User: The target is a cytidyltransferase-like domain-containing protein from bacteria: MRNGKKIGITAGTFDLCHAGHMLVFKEAKTVCDYLIVALQDDPSDTPPDYRGKKKNKPVMSLEERKVILEGIRYIDEIVVYHSEQDLHDLLVKLEPDIRIIGSDWKGKNYTGHELPMETYFNSRGHSFSTSALRERVFKAEFLKSKEQERRGASE

The starting design is a 72-residue minibinder: QEKELMKYFRGLNEDEILEVLYEVGKKSDELFEKLLEKYEEYLANFDDDDDDDFDEFVKLAAKIYLKLEKRQ

Modelled complex:
Amino acid sequence: MRNGKKIGITAGTFDLCHAGHMLVFKEAKTVCDYLIVALQDDPSDTPPDYRGKKKNKPVMSLEERKVILEGIRYIDEIVVYHSEQDLHDLLVKLEPDIRIIGSDWKGKNYTGHELPMETYFNSRGHSFSTSALRERVFKAEFLKSKEQERRGASE
Amino acid sequence: QEKELMKYFRGLNEDEILEVLYEVGKKSDELFEKLLEKYEEYLANFDDDDDDDFDEFVKLAAKIYLKLEKRQ
């Protein structure tokens, strides 16, 4: 508790901040009074995920992502971190009352799972994702490039 | 072979997957549309705990690469 407020924390890269991120922040504020966002600067230096898949370098710079998050009414504080060890140390230092984390981590060893704090697994389903945005941009640019080739060939 | 290609594709990040789609699309509109459709099906399920859709994408990508390599 900080100033009588229940402190929540959620961590992520928040690259290409989208509607799904807003729904996560909105849901988080239903279970805490003060929302801290732990913003990862660059996940590409972290180990691959459980499928062995390498993580992407963010499209947006850390500064761009900070500026966007600072404009979001649900977020009360932003703290930057780098490694999973840094996130763990941050959780120990800040002692939040509640950790908000994606439901895909339920039953898995996420950073800080052993710490004595309440965990809230966000339960809202949606189809918004950074991966889908990346694909949408790629598809639009690829189709545009094919159209330019077609126009050039006809001339 | 196909199994080795599947292992390779299974390890790609999203940028690398988009590069695969780009290279396929440069060679065949039909194969591009099929592969893109499988990738979009995977993306629509947002939940990474279900690997079946991604495995279908990976299998198709491997088959397409083998097919395109034989044409050269």

Where do they meet?

Advisor: Binder helices 2 and 3 lie against a target helix carrying S131, R134, E135, F138, K139, F142 and K146. The start of helix 2 also reaches a target loop containing K54 and N56. All structures and outcomes here are model predictions, untested by experiment.

User: Will the target be bound less tightly after the binder mutations D15->Q and D29->W?

Advisor: Yes, less tightly, by prediction. In helix 2, D15 forms a salt bridge with target R134 and a backbone hydrogen bond to N56, while neutral Q15 only grazes them. In helix 3, W29 trades a salt bridge with target K146 for packing against F142, L143 and K146. The added packing apparently cannot repay the lost charge pairs, so the start remains the running best.

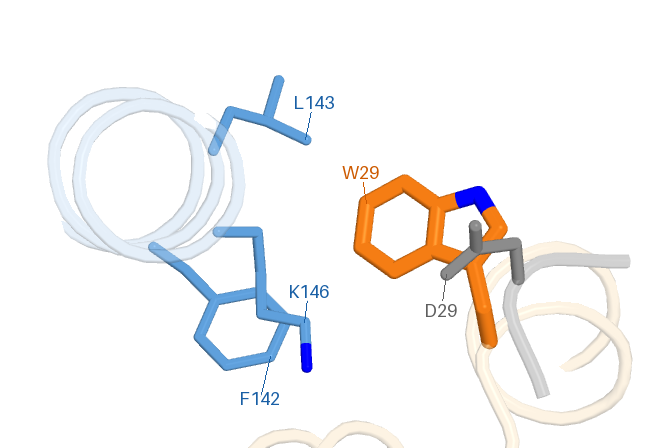
D29->W beside target F142, L143 and K146, with the old side chain gray, the new one orange and target residues blue. The close-ups each come from a single predicted structure, whose polar contacts are dashed; the description keeps to bonds found in a majority of the models.

User: Characterise the effect of Y42->S with D49->L on binding.

Advisor: Very unfavourable: predicted binding suffers badly, and no reliable pose emerges. Y42 in helix 3 only brushes target K53, while loop residue D49 pairs with target K108, which uncharged leucine cannot do. Losing either that charge or the tyrosine's bulk could be responsible.

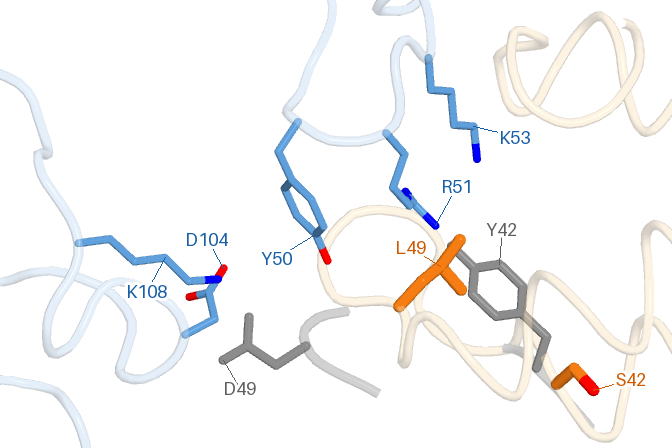
D49->L and Y42->S overlaid on the earlier pose, near target R51, K53 and K108.

User: How's binding affected by L36->F and F54->R?

Advisor: Very negatively in the model, which cannot place the binder with confidence. L36 in helix 3 rests against target E135 and K139, where a ring may be too bulky. Binder F54 in helix 4 lies just within reach of target R51, which might repel another arginine.

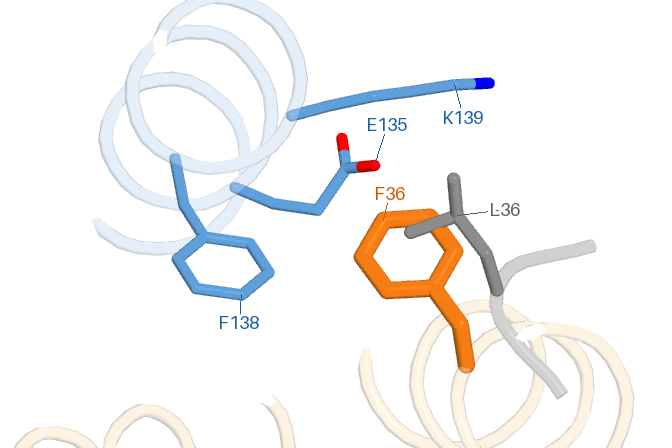
L36->F beside target E135, F138 and K139.

User: Do D15->R and F32->M weaken the interaction?

Advisor: Yes, the predicted interaction weakens greatly, leaving the pose uncertain. Arginine puts a positive charge where D15 pairs with target R134. Methionine removes the helix 3 ring that packs against target F138 and F142. Either could hurt.

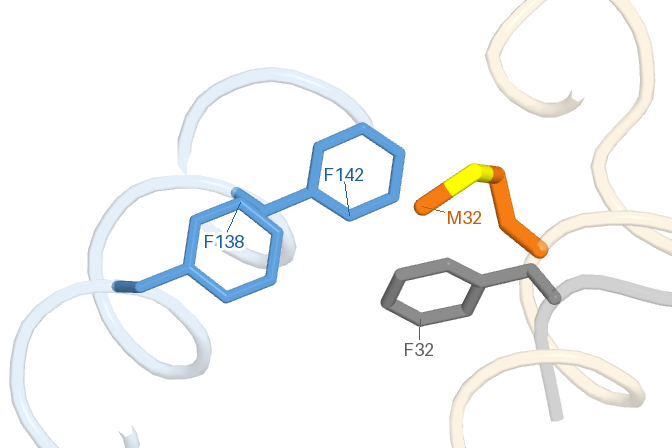
F32->M overlaid on the earlier pose, near target F138 and F142.

User: Will the target be bound less tightly after L12->A and F46->L?

Advisor: No, it is predicted to be bound more tightly, making this variant the running best. Both mutations shrink loop residues. Position 12 only skims target K53 before, and K53 and K54 afterwards. F46 packs on target S129, whereas L46 lightly touches S129 and S131. Target R134 now packs with binder E14 instead of L18. These small shifts don't clearly explain the gain.

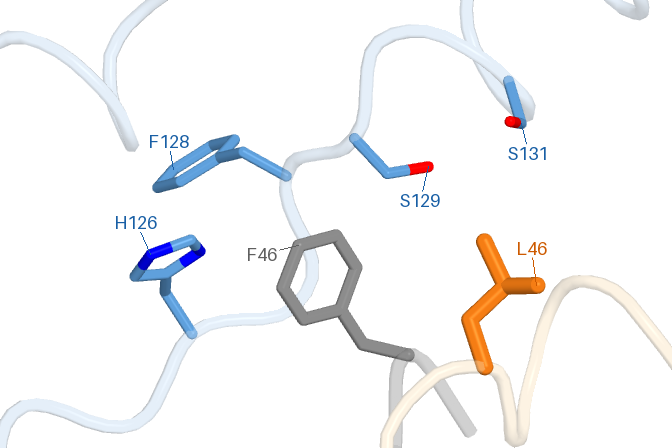
F46->L beside target H126, F128, S129 and S131.

User: Characterise the effect of E40->Y with D49->W.

Advisor: Strongly unfavourable: computed binding suffers, with no dependable pose. E40 in helix 3 sits near the like-charged target E135 but forms a salt bridge with K139. Aromatic replacements remove both that bridge and D49's pairing with target K108, probably outweighing any relief from repulsion.

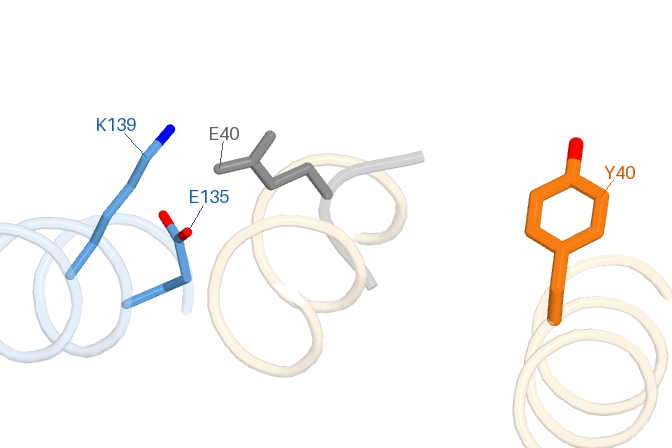
E40->Y overlaid on the earlier pose, near target E135 and K139.

User: How's binding affected by E14->K and E16->F?

Advisor: Very negatively, according to the model, which settles on no convincing arrangement. At the start of helix 2, E14 hydrogen-bonds to target N56 and S131 and pairs with R134, while E16 pairs with target K54. Reversing one charge and erasing the other likely spoils the match to this positive patch.

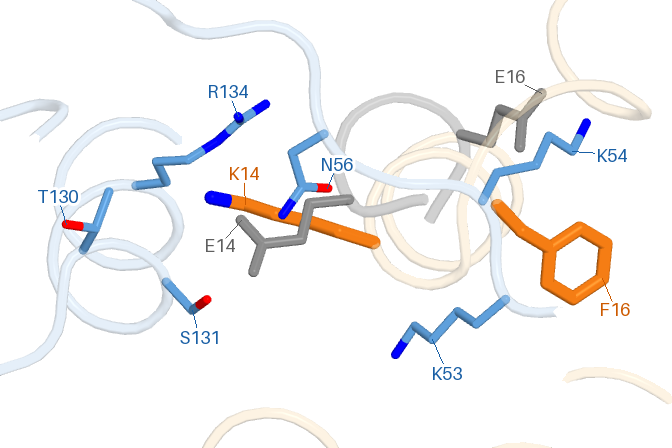
E14->K and E16->F overlaid on the earlier pose, near target K54, N56, S131 and R134.

User: Do Y22->E and L43->K weaken the interaction?

Advisor: Yes, the prediction is much weaker. Y22 in helix 2 packs against target F138 and F142, but glutamate reaches only F138. In helix 3, K43 replaces leucine's packing on target S131 and E135 with hydrogen bonds to S131 and a salt bridge to E135. Binder L36 and Y39 also lose their packing on E135. The new polar bonds seem a poor substitute for a close fit.

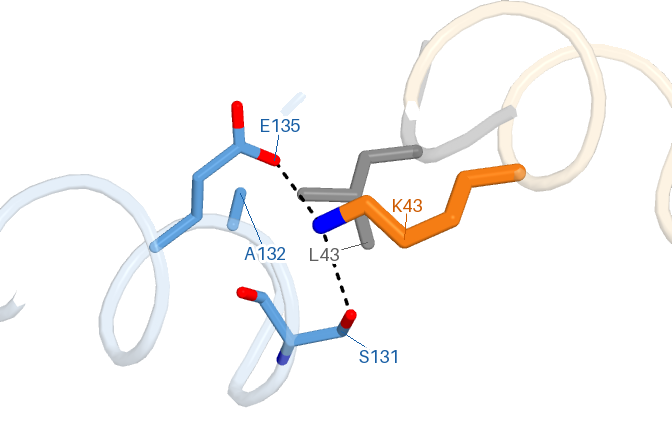
L43->K beside target S131, A132 and E135.

User: Will the target be bound less tightly after F32->D and D49->E?

Advisor: Yes, far less tightly in the prediction, and the binder's position becomes uncertain. E49 keeps the charge that pairs with target K108, adding only length. The likelier cause is D32, which replaces a ring with a charge beside the hydrophobic target F138 and F142, though neither mutation is tried alone.

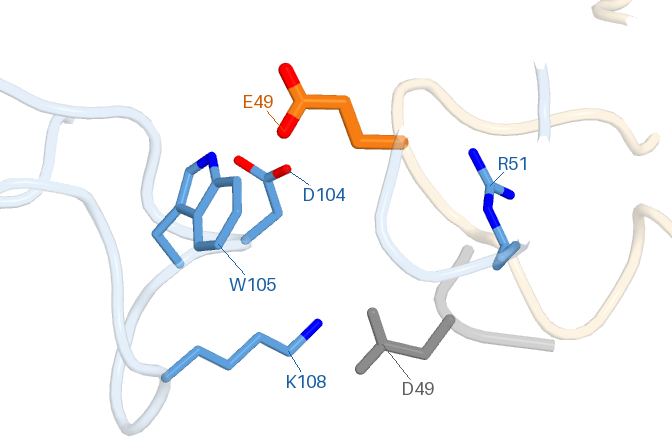
D49->E overlaid on the earlier pose, near target R51, D104, W105 and K108.

User: Characterise the effect of Y22->W with L36->R.

Advisor: Very unfavourable: binding is expected to suffer heavily. W22 retains tyrosine's contacts with target F138 and F142 and adds E141 and S145. R36, however, loses leucine's packing on target E135 and brings a positive charge close to K139. That repulsion may be the problem, but the larger ring cannot be judged separately.

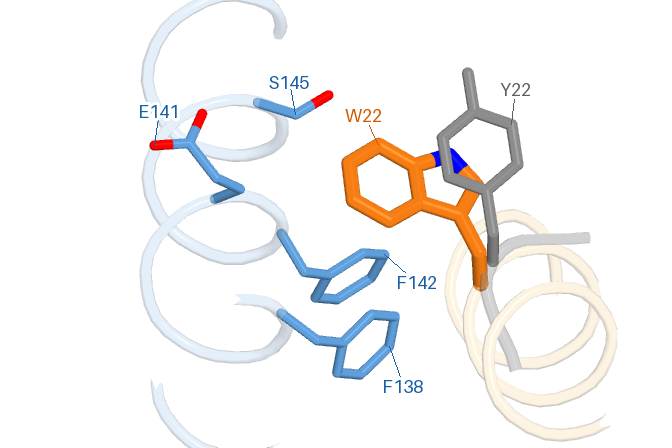
Y22->W beside target F138, E141, F142 and S145.

User: How's binding affected by A12->N and F32->M?

Advisor: Very negatively, by prediction, with no trustworthy pose. A12 has only glancing contact with target K53 and K54, while F32 packs directly against F138 and F142. Methionine at 32 has now fared badly with different partner mutations, suggesting that the ring matters and hydrophobicity alone is not enough.

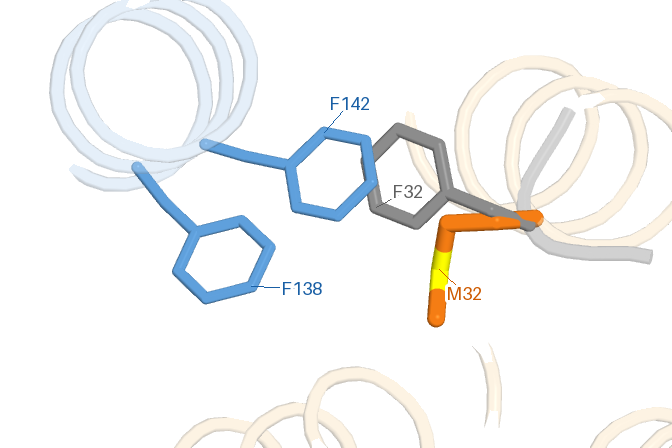
F32->M beside target F138 and F142.

User: Do G11->A and E14->D weaken the interaction?

Advisor: No, the modelled interaction tightens, and this variant becomes the running best. A11 in helix 1 keeps glycine's backbone hydrogen bond with target K54, and D14 keeps glutamate's bonds to target N56, S131 and R134. Binder L18 gains packing on R134 and E135, and L43 on A132, although D49's salt bridge with K108 disappears. The shorter acid may draw the helices closer, or alanine may steady helix 1.

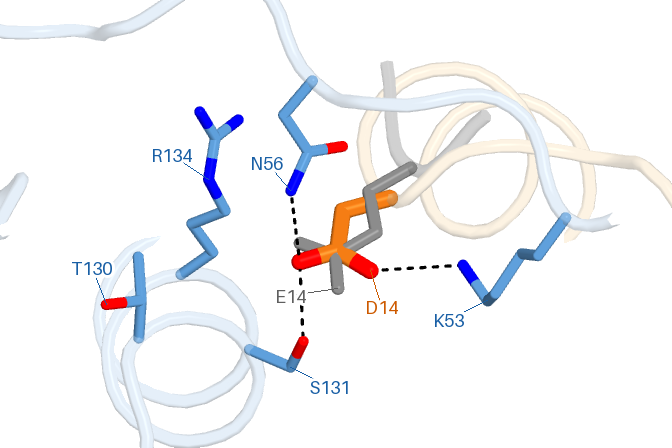
E14->D beside target N56, S131 and R134.

User: Will the target be bound less tightly after A11->R and F54->L?

Advisor: No, about equally tightly in the model, so the running best stands. R11 preserves the backbone bond with target K54 and adds packing on G52. Binder F54, which now packs on target K53, gives way to a leucine with no stable contact, and binder D51 leaves target R51. Either these contacts matter little, or the gain and losses cancel.

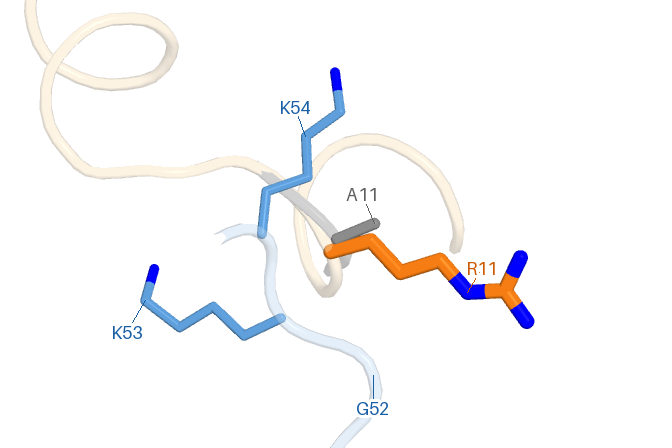
A11->R beside target G52, K53 and K54.

User: Characterise the effect of L43->K with L46->E.

Advisor: Highly unfavourable: predicted binding suffers, and no pose is convincing. In the running best, L43 nestles against target S131, A132 and E135, and L46 makes a backbone hydrogen bond to target R124. Both leucines become charged. This repeat setback with K43 suggests that the position prefers a nonpolar side chain.

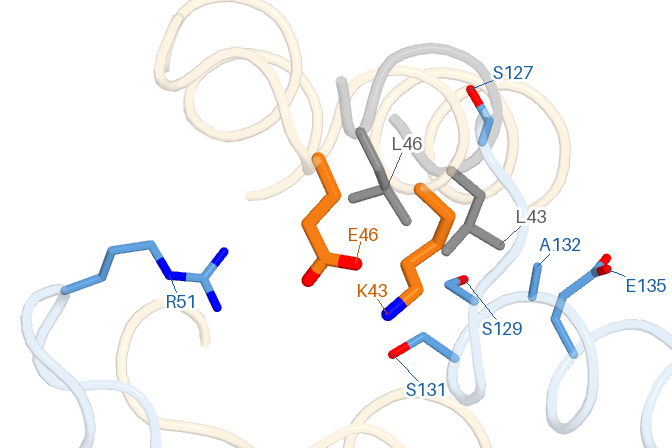
L43->K and L46->E overlaid on the earlier pose, near target S129, S131, A132 and E135.

User: How's binding affected by L36->W and D51->Y?

Advisor: Very negatively, the model predicts. W36 keeps leucine's contacts with target E135 and K139 and reaches F138, but binder L21 and F32 lose their hold on F138, as though crowded out. Loop residue Y51 also gives up aspartate's packing against target R51.

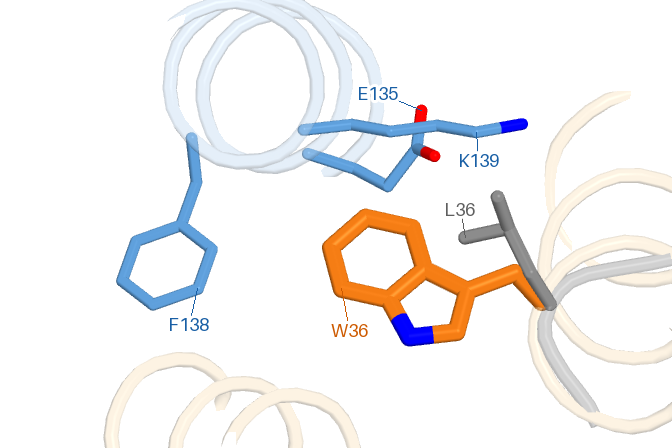
L36->W beside target E135, F138 and K139.

User: Do L18->F and L36->F weaken the interaction?

Advisor: Yes, the computed interaction is far weaker. F18 in helix 2 touches target R134, E135 and F138, just as leucine does. F36 adds F138 to its contacts with E135 and K139, while binder D51 loses target R51. The contacts hardly explain so large a drop, though crowding around F138 is plausible.

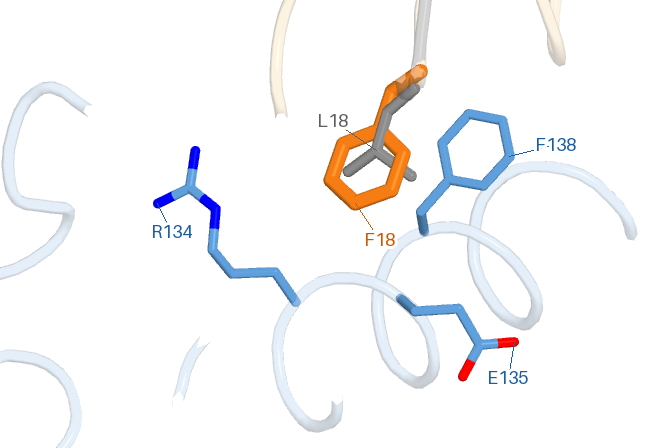
L18->F beside target R134, E135 and F138.

User: Will the target be bound less tightly after L18->N and D29->E?

Advisor: Yes, less tightly, by prediction. Polar N18 keeps only target F138, losing leucine's packing on R134 and E135. The longer E29 packs on target K146 but shifts its salt bridge to R150. Binder D14's bridge to R134 and G25's backbone bond to K146 also vanish, so both ends of the interface seem to loosen.

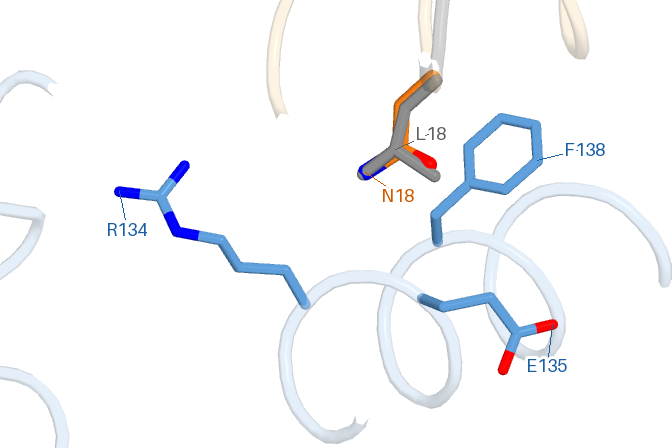
L18->N beside target R134, E135 and F138.

User: Which design is best overall?

Advisor: The variant carrying G11->A, L12->A, E14->D and F46->L, which has a confidently modelled interface and is predicted to bind far better than the start: QEKELMKYFRAANDDEILEVLYEVGKKSDELFEKLLEKYEEYLANLDDDDDDDFDEFVKLAAKIYLKLEKRQ

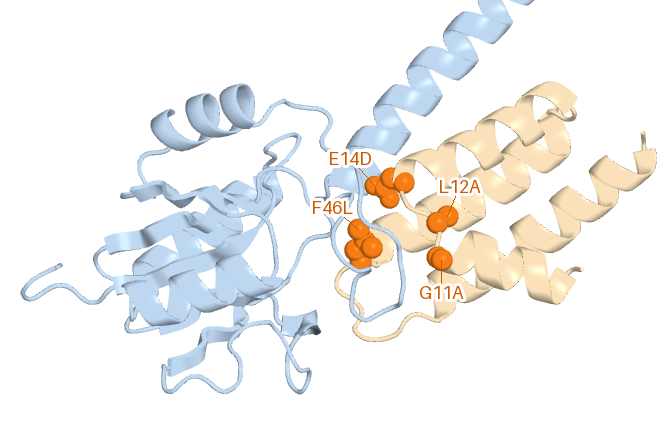
The final complex, with the target pale blue, the binder pale orange and side chains that differ from the start as orange spheres.

User: What does this target want from a binder?

Advisor: The predictions favour a snug hydrophobic centre flanked by acids. Binder L21, Y22 and F32 cover target F138, with the two rings also meeting F142. Leucines at 18, 36 and 43 fit along the same target helix, around E135.

At one end, binder D14, D15 and E16 complement target R134 and K54, with D14 also hydrogen-bonding to N56 and S131. Further along, binder E40 pairs with target K139, and D29 with K146. The favoured variants have alanine at 11 and 12 and leucine at 46, although arginine at 11 seems tolerable.

The predictions argue against removing or reversing those acidic charges, losing the ring at 32, putting rings at 18 or 36, or making 18, 36 or 43 polar or charged. Every variant replacing D49 also fares badly, yet its salt bridge is absent from the final design, so its role is unclear. Because all the mutations come in pairs, these preferences for single positions remain inferences.